# Mutating a minibinder against MarR

The target is the regulatory protein MarR from Hallella multisaccharivorax.

Target sequence: MITDTCICHLHSLLRALNGIEADMQKATGLNLNEAMALCLLNGSEGDLMAGEIAEELGLTRSNTSKVIAVLEKEALIRRHVCPQDYRCQKFCITKKGKDKLEETKSKLSLPDELKEIE

Starting binder: PPPSPEFIERVRKFLDNAEQLIDEIVKYAKEKSKDEDESEERREEARQMEKRMNRIIAKIRKELKMDDPDEDALEDFALMLILRLQKFLQFFFN

Backbone model:
Amino acid sequence: MITDTCICHLHSLLRALNGIEADMQKATGLNLNEAMALCLLNGSEGDLMAGEIAEELGLTRSNTSKVIAVLEKEALIRRHVCPQDYRCQKFCITKKGKDKLEETKSKLSLPDELKEIE
Amino acid sequence: PPPSPEFIERVRKFLDNAEQLIDEIVKYAKEKSKDEDESEERREEARQMEKRMNRIIAKIRKELKMDDPDEDALEDFALMLILRLQKFLQFFFN
Repeated sequence: MITDTCICHLHSLLRALNGIEADMQKATGLNLNEAMALCLLNGSEGDLMAGEIAEELGLTRSNTSKVIAVLEKEALIRRHVCPQDYRCQKFCITKKGKDKLEETKSKLSLPDELKEIE
Repeated sequence: PPPSPEFIERVRKFLDNAEQLIDEIVKYAKEKSKDEDESEERREEARQMEKRMNRIIAKIRKELKMDDPDEDALEDFALMLILRLQKFLQFFFN
């Protein structure tokens, strides 16, 4: 059985993380799902289809399309046609996308619950 | 240049803290699910969120075991874990 103290701790952590997201959005212009998509594509060994991005992020197809559209409009990702199927499209992070991700990381501060020793 | 021992220790502590927090959230989610008759779809979504976080944790642990850990990779994985943890907490309290 979880205690009331544990719930207050988790709620406090959520408030701290929401603050970090707000700072990230002001600094970079990216929301949580957009930042997660860049991280996913940067860490992926291969390029990903929209369906794979949706599955990994736990997003609907519609929300995934919106995320991709934002990232593509900003030239942070690019699409290309699969060799075996012209209707298949895959996405990869661009150099600009990698730079944006590094900028995002440099401007984040961790909450005390997750903070590393300085 | 290889990451400093201080950086590696910070990543290890971050990972331990994250794992403990995930365990606490999962434990509470199971208790809440019993009280509120949550749908199987919501339970499956929670399981998928936990799975995604555990995969990132595994990648961090694998990188930490390498002879020359990649600091940029560790930072990317840590960022992804933080963002996934926030999404899990938003889901949990929603």

All structures and binding effects described here come from computation, not from measurement.

1. When M80L and R84G are introduced, the predicted complex is much tighter. Binder L80 keeps the methionine's place against target M36, C39 and L40, while G84 gives up the arginine's hydrogen bond to the target's E56 backbone and most of its contact with M36. Leucine may fit this greasy patch better, but this mutant cannot separate the two changes. It becomes the baseline.

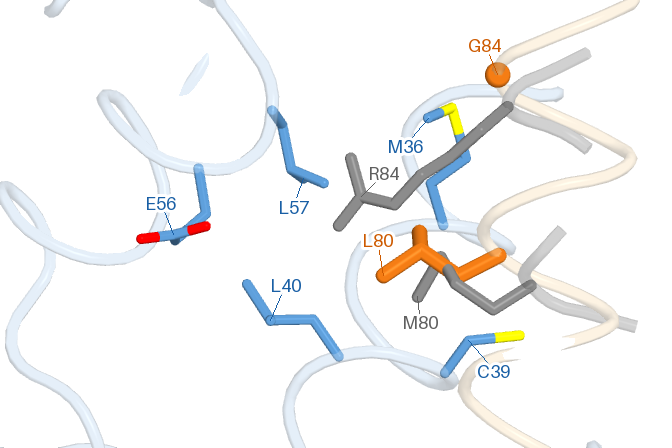
M80L and R84G by target M36, C39, L40, E56 and L57, with old side chains gray, new ones orange and target residues blue. Dashes in these pictures mark polar contacts in a single prediction; the description keeps to bonds found in a majority of the models.

2. If the binder undergoes Y28H, the complex should form about as readily. Histidine still lies against target I7 and adds C6, so a smaller, more polar ring seems tolerable here. The baseline keeps Y28.

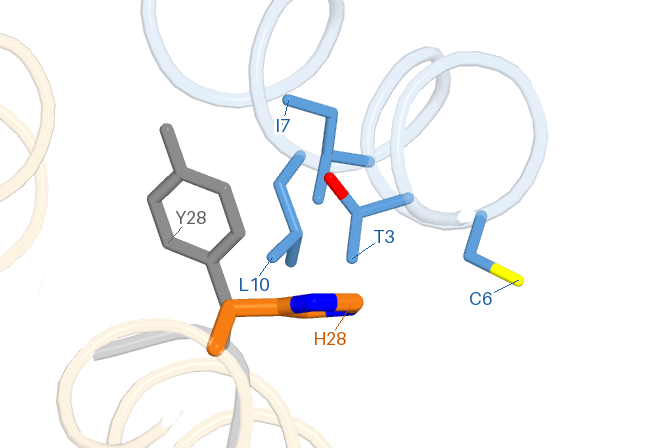
Y28H beside target T3, C6, I7 and L10.

3. Under I25Y, interaction is predicted to be strongly disfavoured. The isoleucine, on the binder's first helix, rests on target L10, whereas tyrosine finds no stable partner. The site probably suits a compact aliphatic group better than a long ring, and I25 stays.

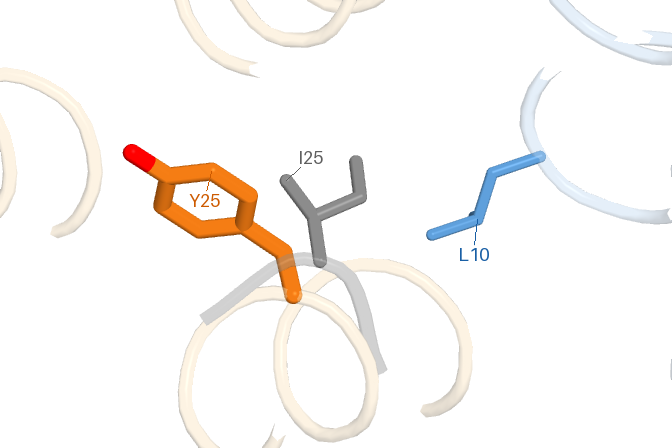
I25Y next to target L10.

4. If F77Q and L80A are tested together, they should come out far behind the baseline. On the binder's third helix, glutamine loses the phenylalanine's contact with target G43, and alanine only grazes C39 where leucine covered M36, C39 and L40. Lost hydrophobic burial is the likely cost, and neither mutation is kept.

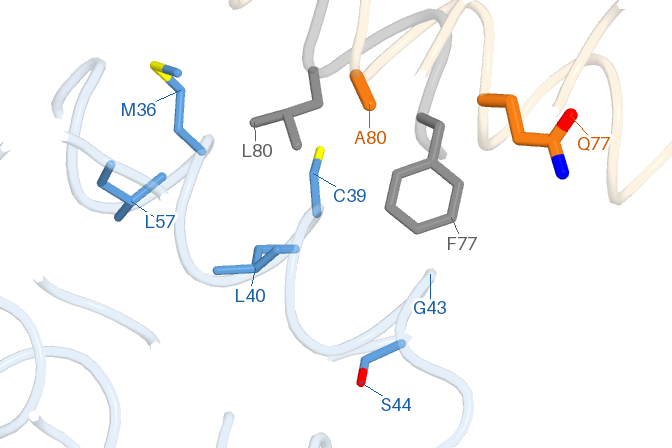
L80A and F77Q with target M36, C39, L40, G43, S44 and L57.

5. With Q86K introduced, the modelled complex is tighter. The glutamine hydrogen-bonds to target N18, E21 and the L17 backbone. Lysine keeps the N18 bond, lays its aliphatic stem along target L14 and L17, and forms a salt bridge with E21. That charge pairing plausibly outweighs the lost bonds, including binder Q90's to target N18. This is the new baseline.

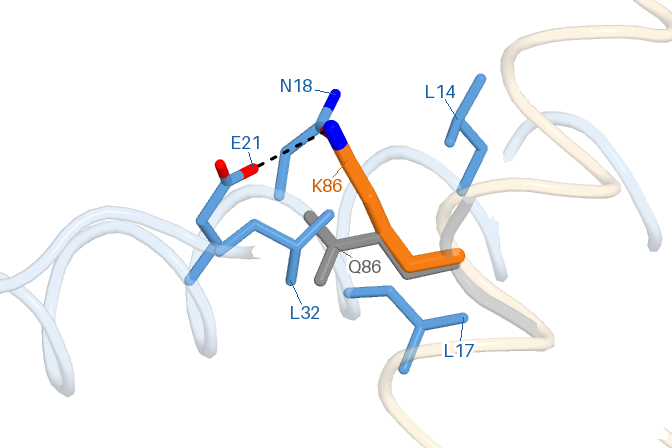
Q86K among target L14, L17, N18, E21 and L32.

6. If the binder takes N17E, L79F and F93M, the complex should form far less readily. Binder F79 adds target T104 and K105 to the leucine's C39 and L108, and binder M93 keeps target L10, H11 and L14. Binder E17, however, loses the asparagine's hydrogen bond to the target's E113 backbone. That makes it the main suspect, though nothing is isolated here. The baseline stands.

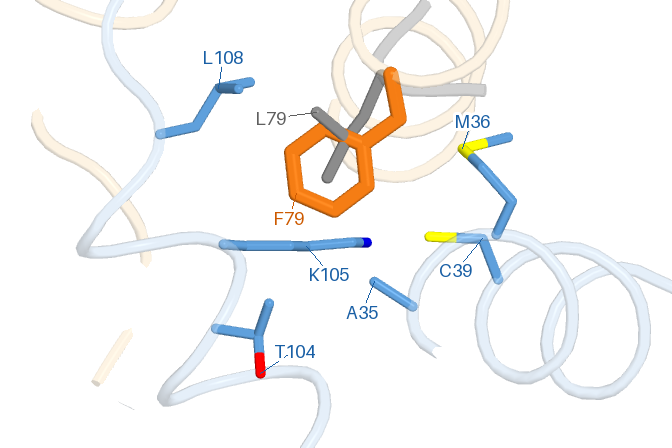
L79F with target A35, M36, C39, T104, K105 and L108.

7. Under K13E, interaction is expected to be disfavoured. The lysine lies against target E116, while glutamate merely brushes K115, plausibly repelled by the acidic E116. Binder R10 and V11 also let go of target E116 and I117, in the C-terminal tail. Lysine is retained.

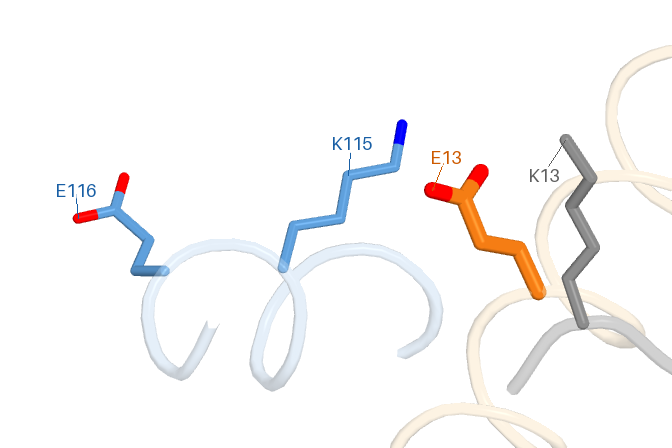
K13E near target K115 and E116.

8. Tested together, E31D and L85E should fall far behind the baseline. The shorter aspartate hardly reaches target I2, and binder E85 loses the leucine's contact with target L114. Placing a charge among hydrophobic residues may be the larger penalty, but the effects are not separated. Both mutations are dropped.

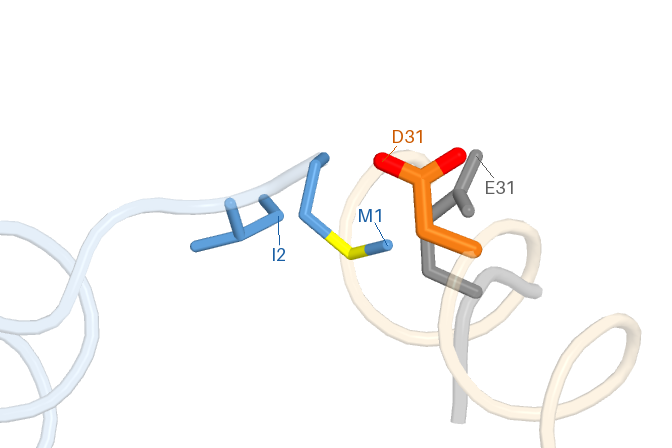
E31D beside target M1 and I2.

9. When A78V and L83Y are introduced, the predicted complex is weaker. Valine loses the alanine's contact with target I117. Tyrosine gains target L57 and a hydrogen bond to N33, but leaves M24 and A35. One or both sites may lack room for extra bulk, and the baseline is unchanged.

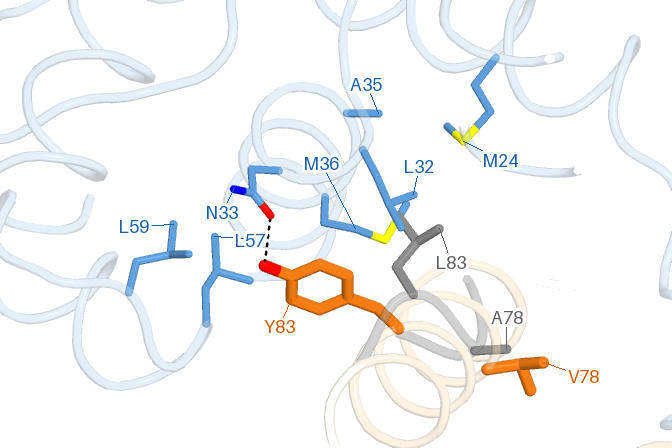
L83Y and A78V with target M24, L32, N33, A35, M36, L57 and L59.

10. If the binder undergoes N17E alone, the complex should form less readily. The asparagine's amide can donate a hydrogen bond to the target's E113 backbone; a carboxylate cannot, and it brings negative charge to an acidic stretch. Binder I82 and L85 also lose target L114. This likely explains part of mutant 6, and N17 stays.

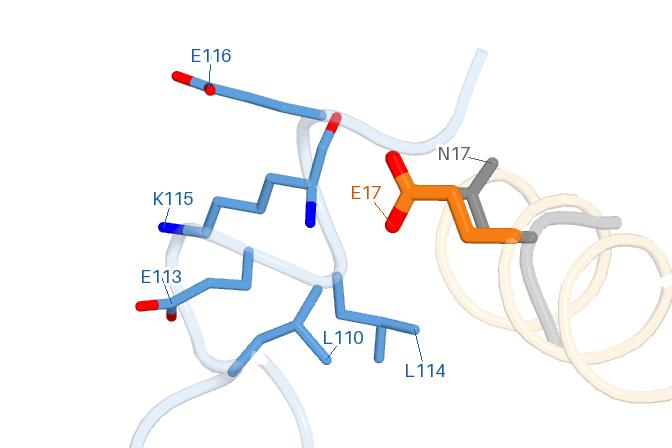
N17E by target L110, E113, L114, K115 and E116.

11. Under F91H, the computed interaction is essentially unaffected. Neither ring at this third-helix position makes lasting contact with the target, which probably explains the indifference. The mutation is not carried forward.

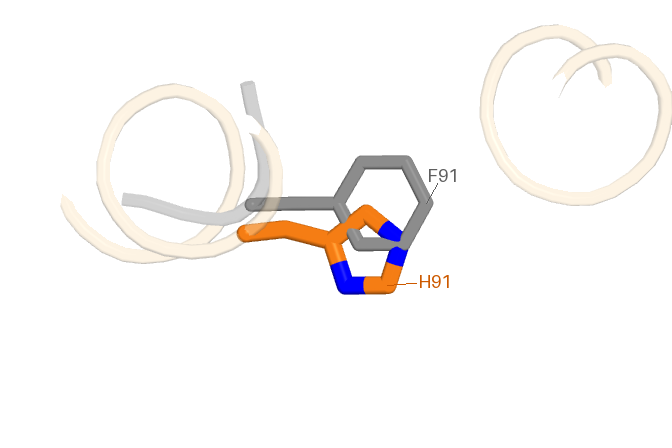
F91H, with no target residue near enough to draw.

12. If the reversion L80M is tested, it should come out behind the baseline. Methionine holds target C39 and L40 but loses M36. This isolates binder position 80: with G84 present, branched leucine appears to fill the patch better than flexible methionine, and it stays. What R84G does alone remains unknown.

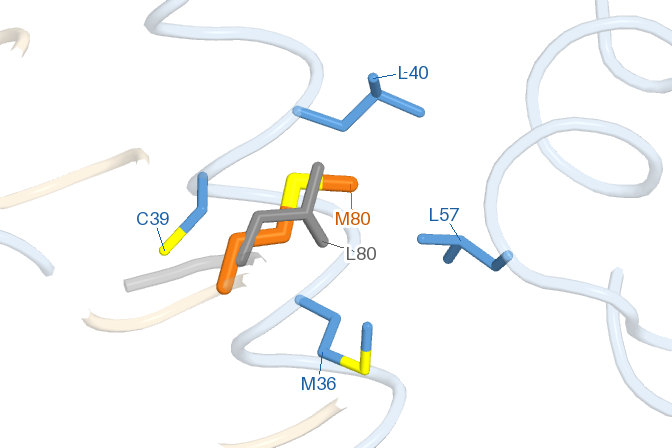
L80M against target M36, C39, L40 and L57.

13. With F88Y and L89A introduced, the modelled complex is much weaker. Binder position 88 has no settled target contact with either ring. Binder L89, though, sits among target L10, L13 and L14, and alanine only skims L14. The resulting gap is the likelier cause, and neither change is kept.

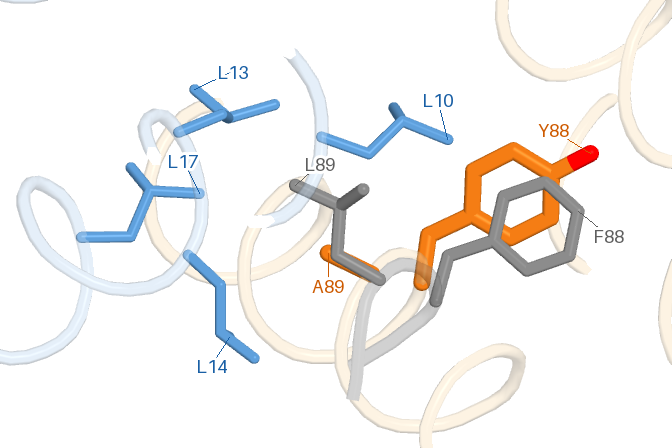
L89A and F88Y with target L10, L13, L14 and L17.

14. If the binder takes K27L, the complex should form about as readily. Leucine reaches target I2, where lysine has no regular partner, but a contact so near the chain's end may be too exposed to matter. The baseline keeps K27.

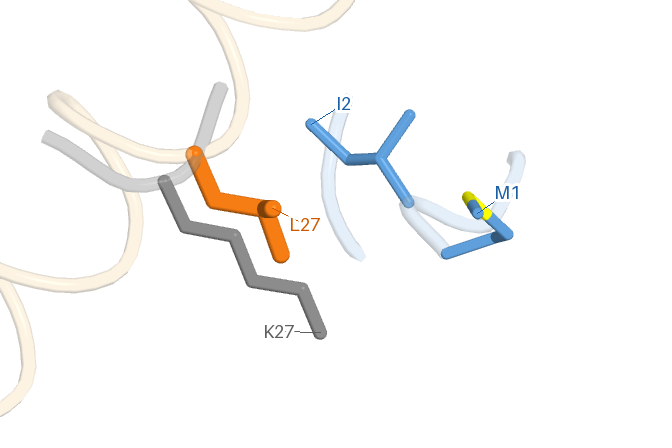
K27L near target M1 and I2.

15. Under N17Q, interaction is predicted to be disfavoured. Glutamine keeps the amide yet loses the bond to the target's E113 backbone, and only grazes L114. Since a neutral replacement also suffers, charge cannot be the whole story at binder position 17; asparagine's shorter reach seems to matter. It is retained.

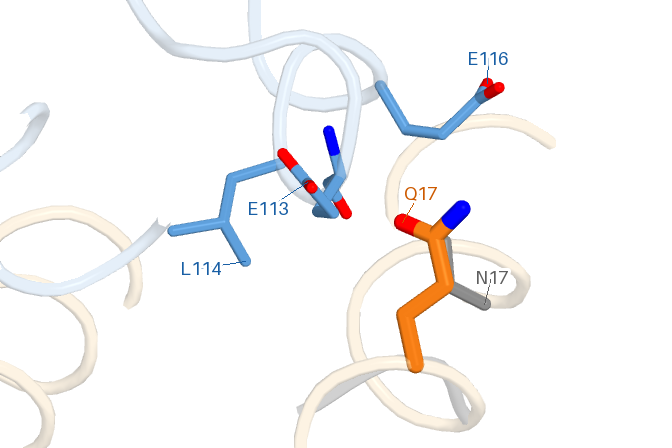
N17Q beside target E113, L114 and E116.

16. Tested as a pair, K13E and E24L should land far behind the baseline. Binder position 13 again loses target E116, and leucine gives up binder E24's light touch on target C6, H9 and L10. The drop exceeds that for K13E alone, suggesting a cost from E24L that such faint contacts hardly explain. Both are discarded.

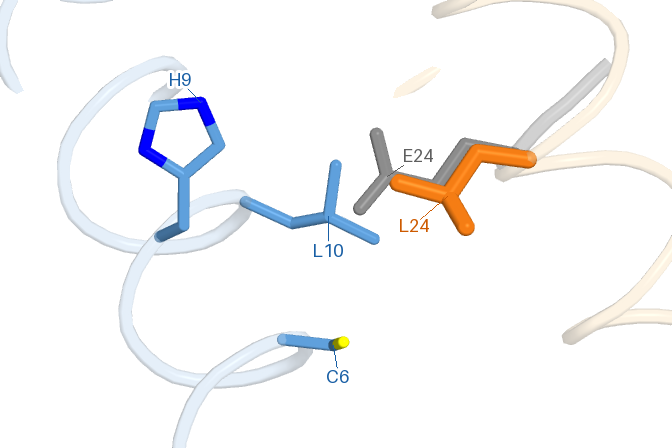
E24L with target C6, H9 and L10.

17. When R12A, L79F and F93M are introduced, the predicted complex is tighter. Binder position 12 has no steady partner on the target before or after. The larger binder F79 spans target C39, T104, K105 and L108, and binder M93 retains target L10, H11 and L14. Elsewhere, binder K59 gains a salt bridge to target E56, while binder E75 loses one to target K105. Broader packing by the ring is a plausible gain, but no single mutation can be credited. All three enter the baseline.

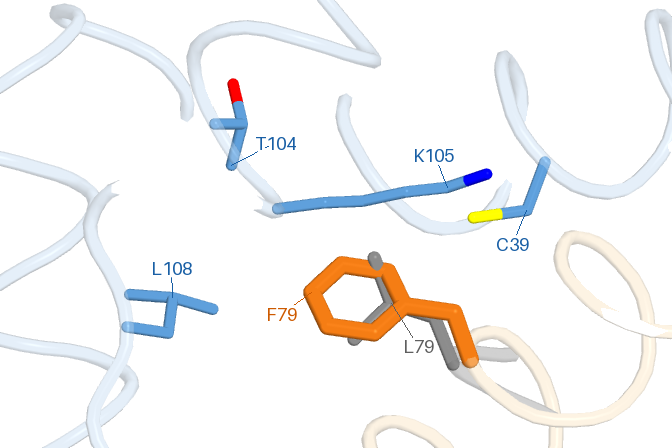
L79F against target C39, T104, K105 and L108.

18. If this baseline undergoes N17E, the complex should form far less readily. The bond to the target's E113 backbone goes again, and binder F7 and R10 release target I117 and E116. The asparagine seems to help hold the target's tail in this background too, and it stays.

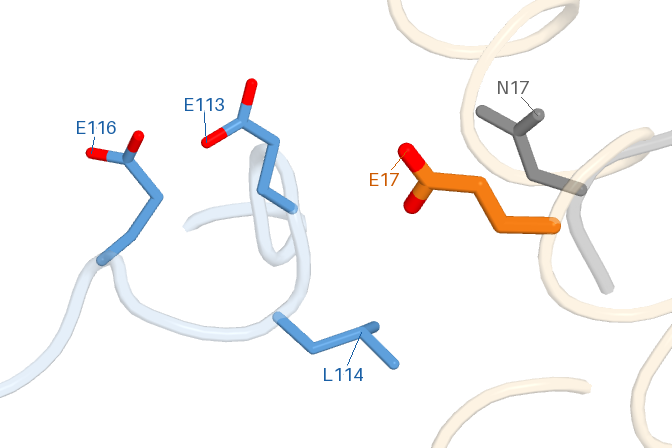
N17E near target E113, L114 and E116.

19. Under E24N, interaction is expected to be disfavoured. In this baseline binder E24 hydrogen-bonds to target H9, whereas asparagine touches T5 instead, perhaps lacking the reach or charge to hold the histidine. Binder R10 also loses target E116, but that happens in many weaker-scoring mutants and may be a symptom rather than a cause. Glutamate is kept.

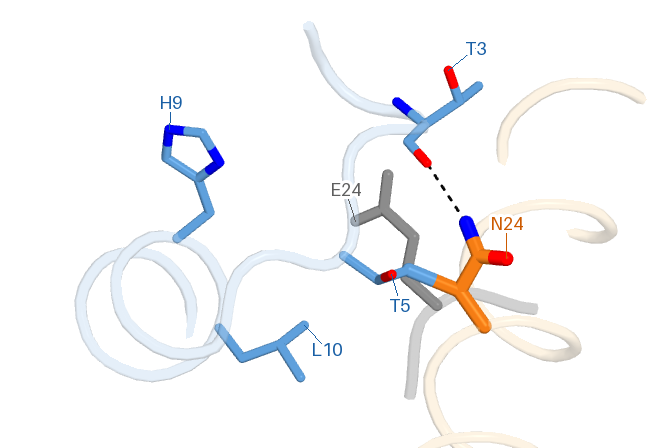
E24N with target T3, T5, H9 and L10.

The best design overall is mutant 17, carrying R12A, L79F, M80L, R84G, Q86K and F93M. It is predicted to bind far better than the start, and its interface is modelled with confidence.

Final binder: PPPSPEFIERVAKFLDNAEQLIDEIVKYAKEKSKDEDESEERREEARQMEKRMNRIIAKIRKELKMDDPDEDALEDFAFLLILGLKKFLQFFMN

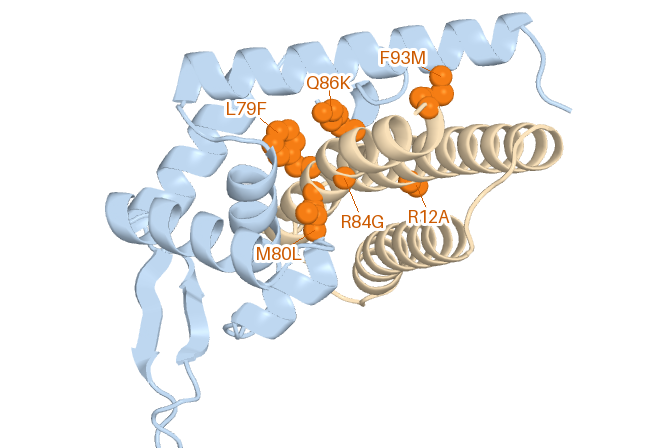
The final complex, with the target pale blue, the binder pale orange and side chains that differ from the start as orange spheres.

The predictions favour a binder that covers MarR's hydrophobic patches with closely fitted side chains, mostly from its third helix. That means leucine at 80 against target M36, C39 and L40 and, judging from combined mutants, leucine at 83 against target L32, A35 and M36 and at 89 against target L10, L13 and L14. Phenylalanine at 79 and methionine at 93 are favoured as part of a set with A12. On the first helix, compact I25 suits target L10.

Around this core, the preferred polar residues match their partners in length and charge: binder K86 with target E21 and N18, binder N17 with the target's E113 backbone, binder K13 with target E116, and binder E24 with target H9. Binder positions 27, 28 and 91 tolerate the changes tried.

The models argue against acidic residues at binder 13 or 17, facing the target's acidic tail, against lengthening 17, and against tyrosine at 25. Less directly, they also discourage shrinking 80 or 89 to alanine, adding bulk at 78 and 83, and placing a charge at 85.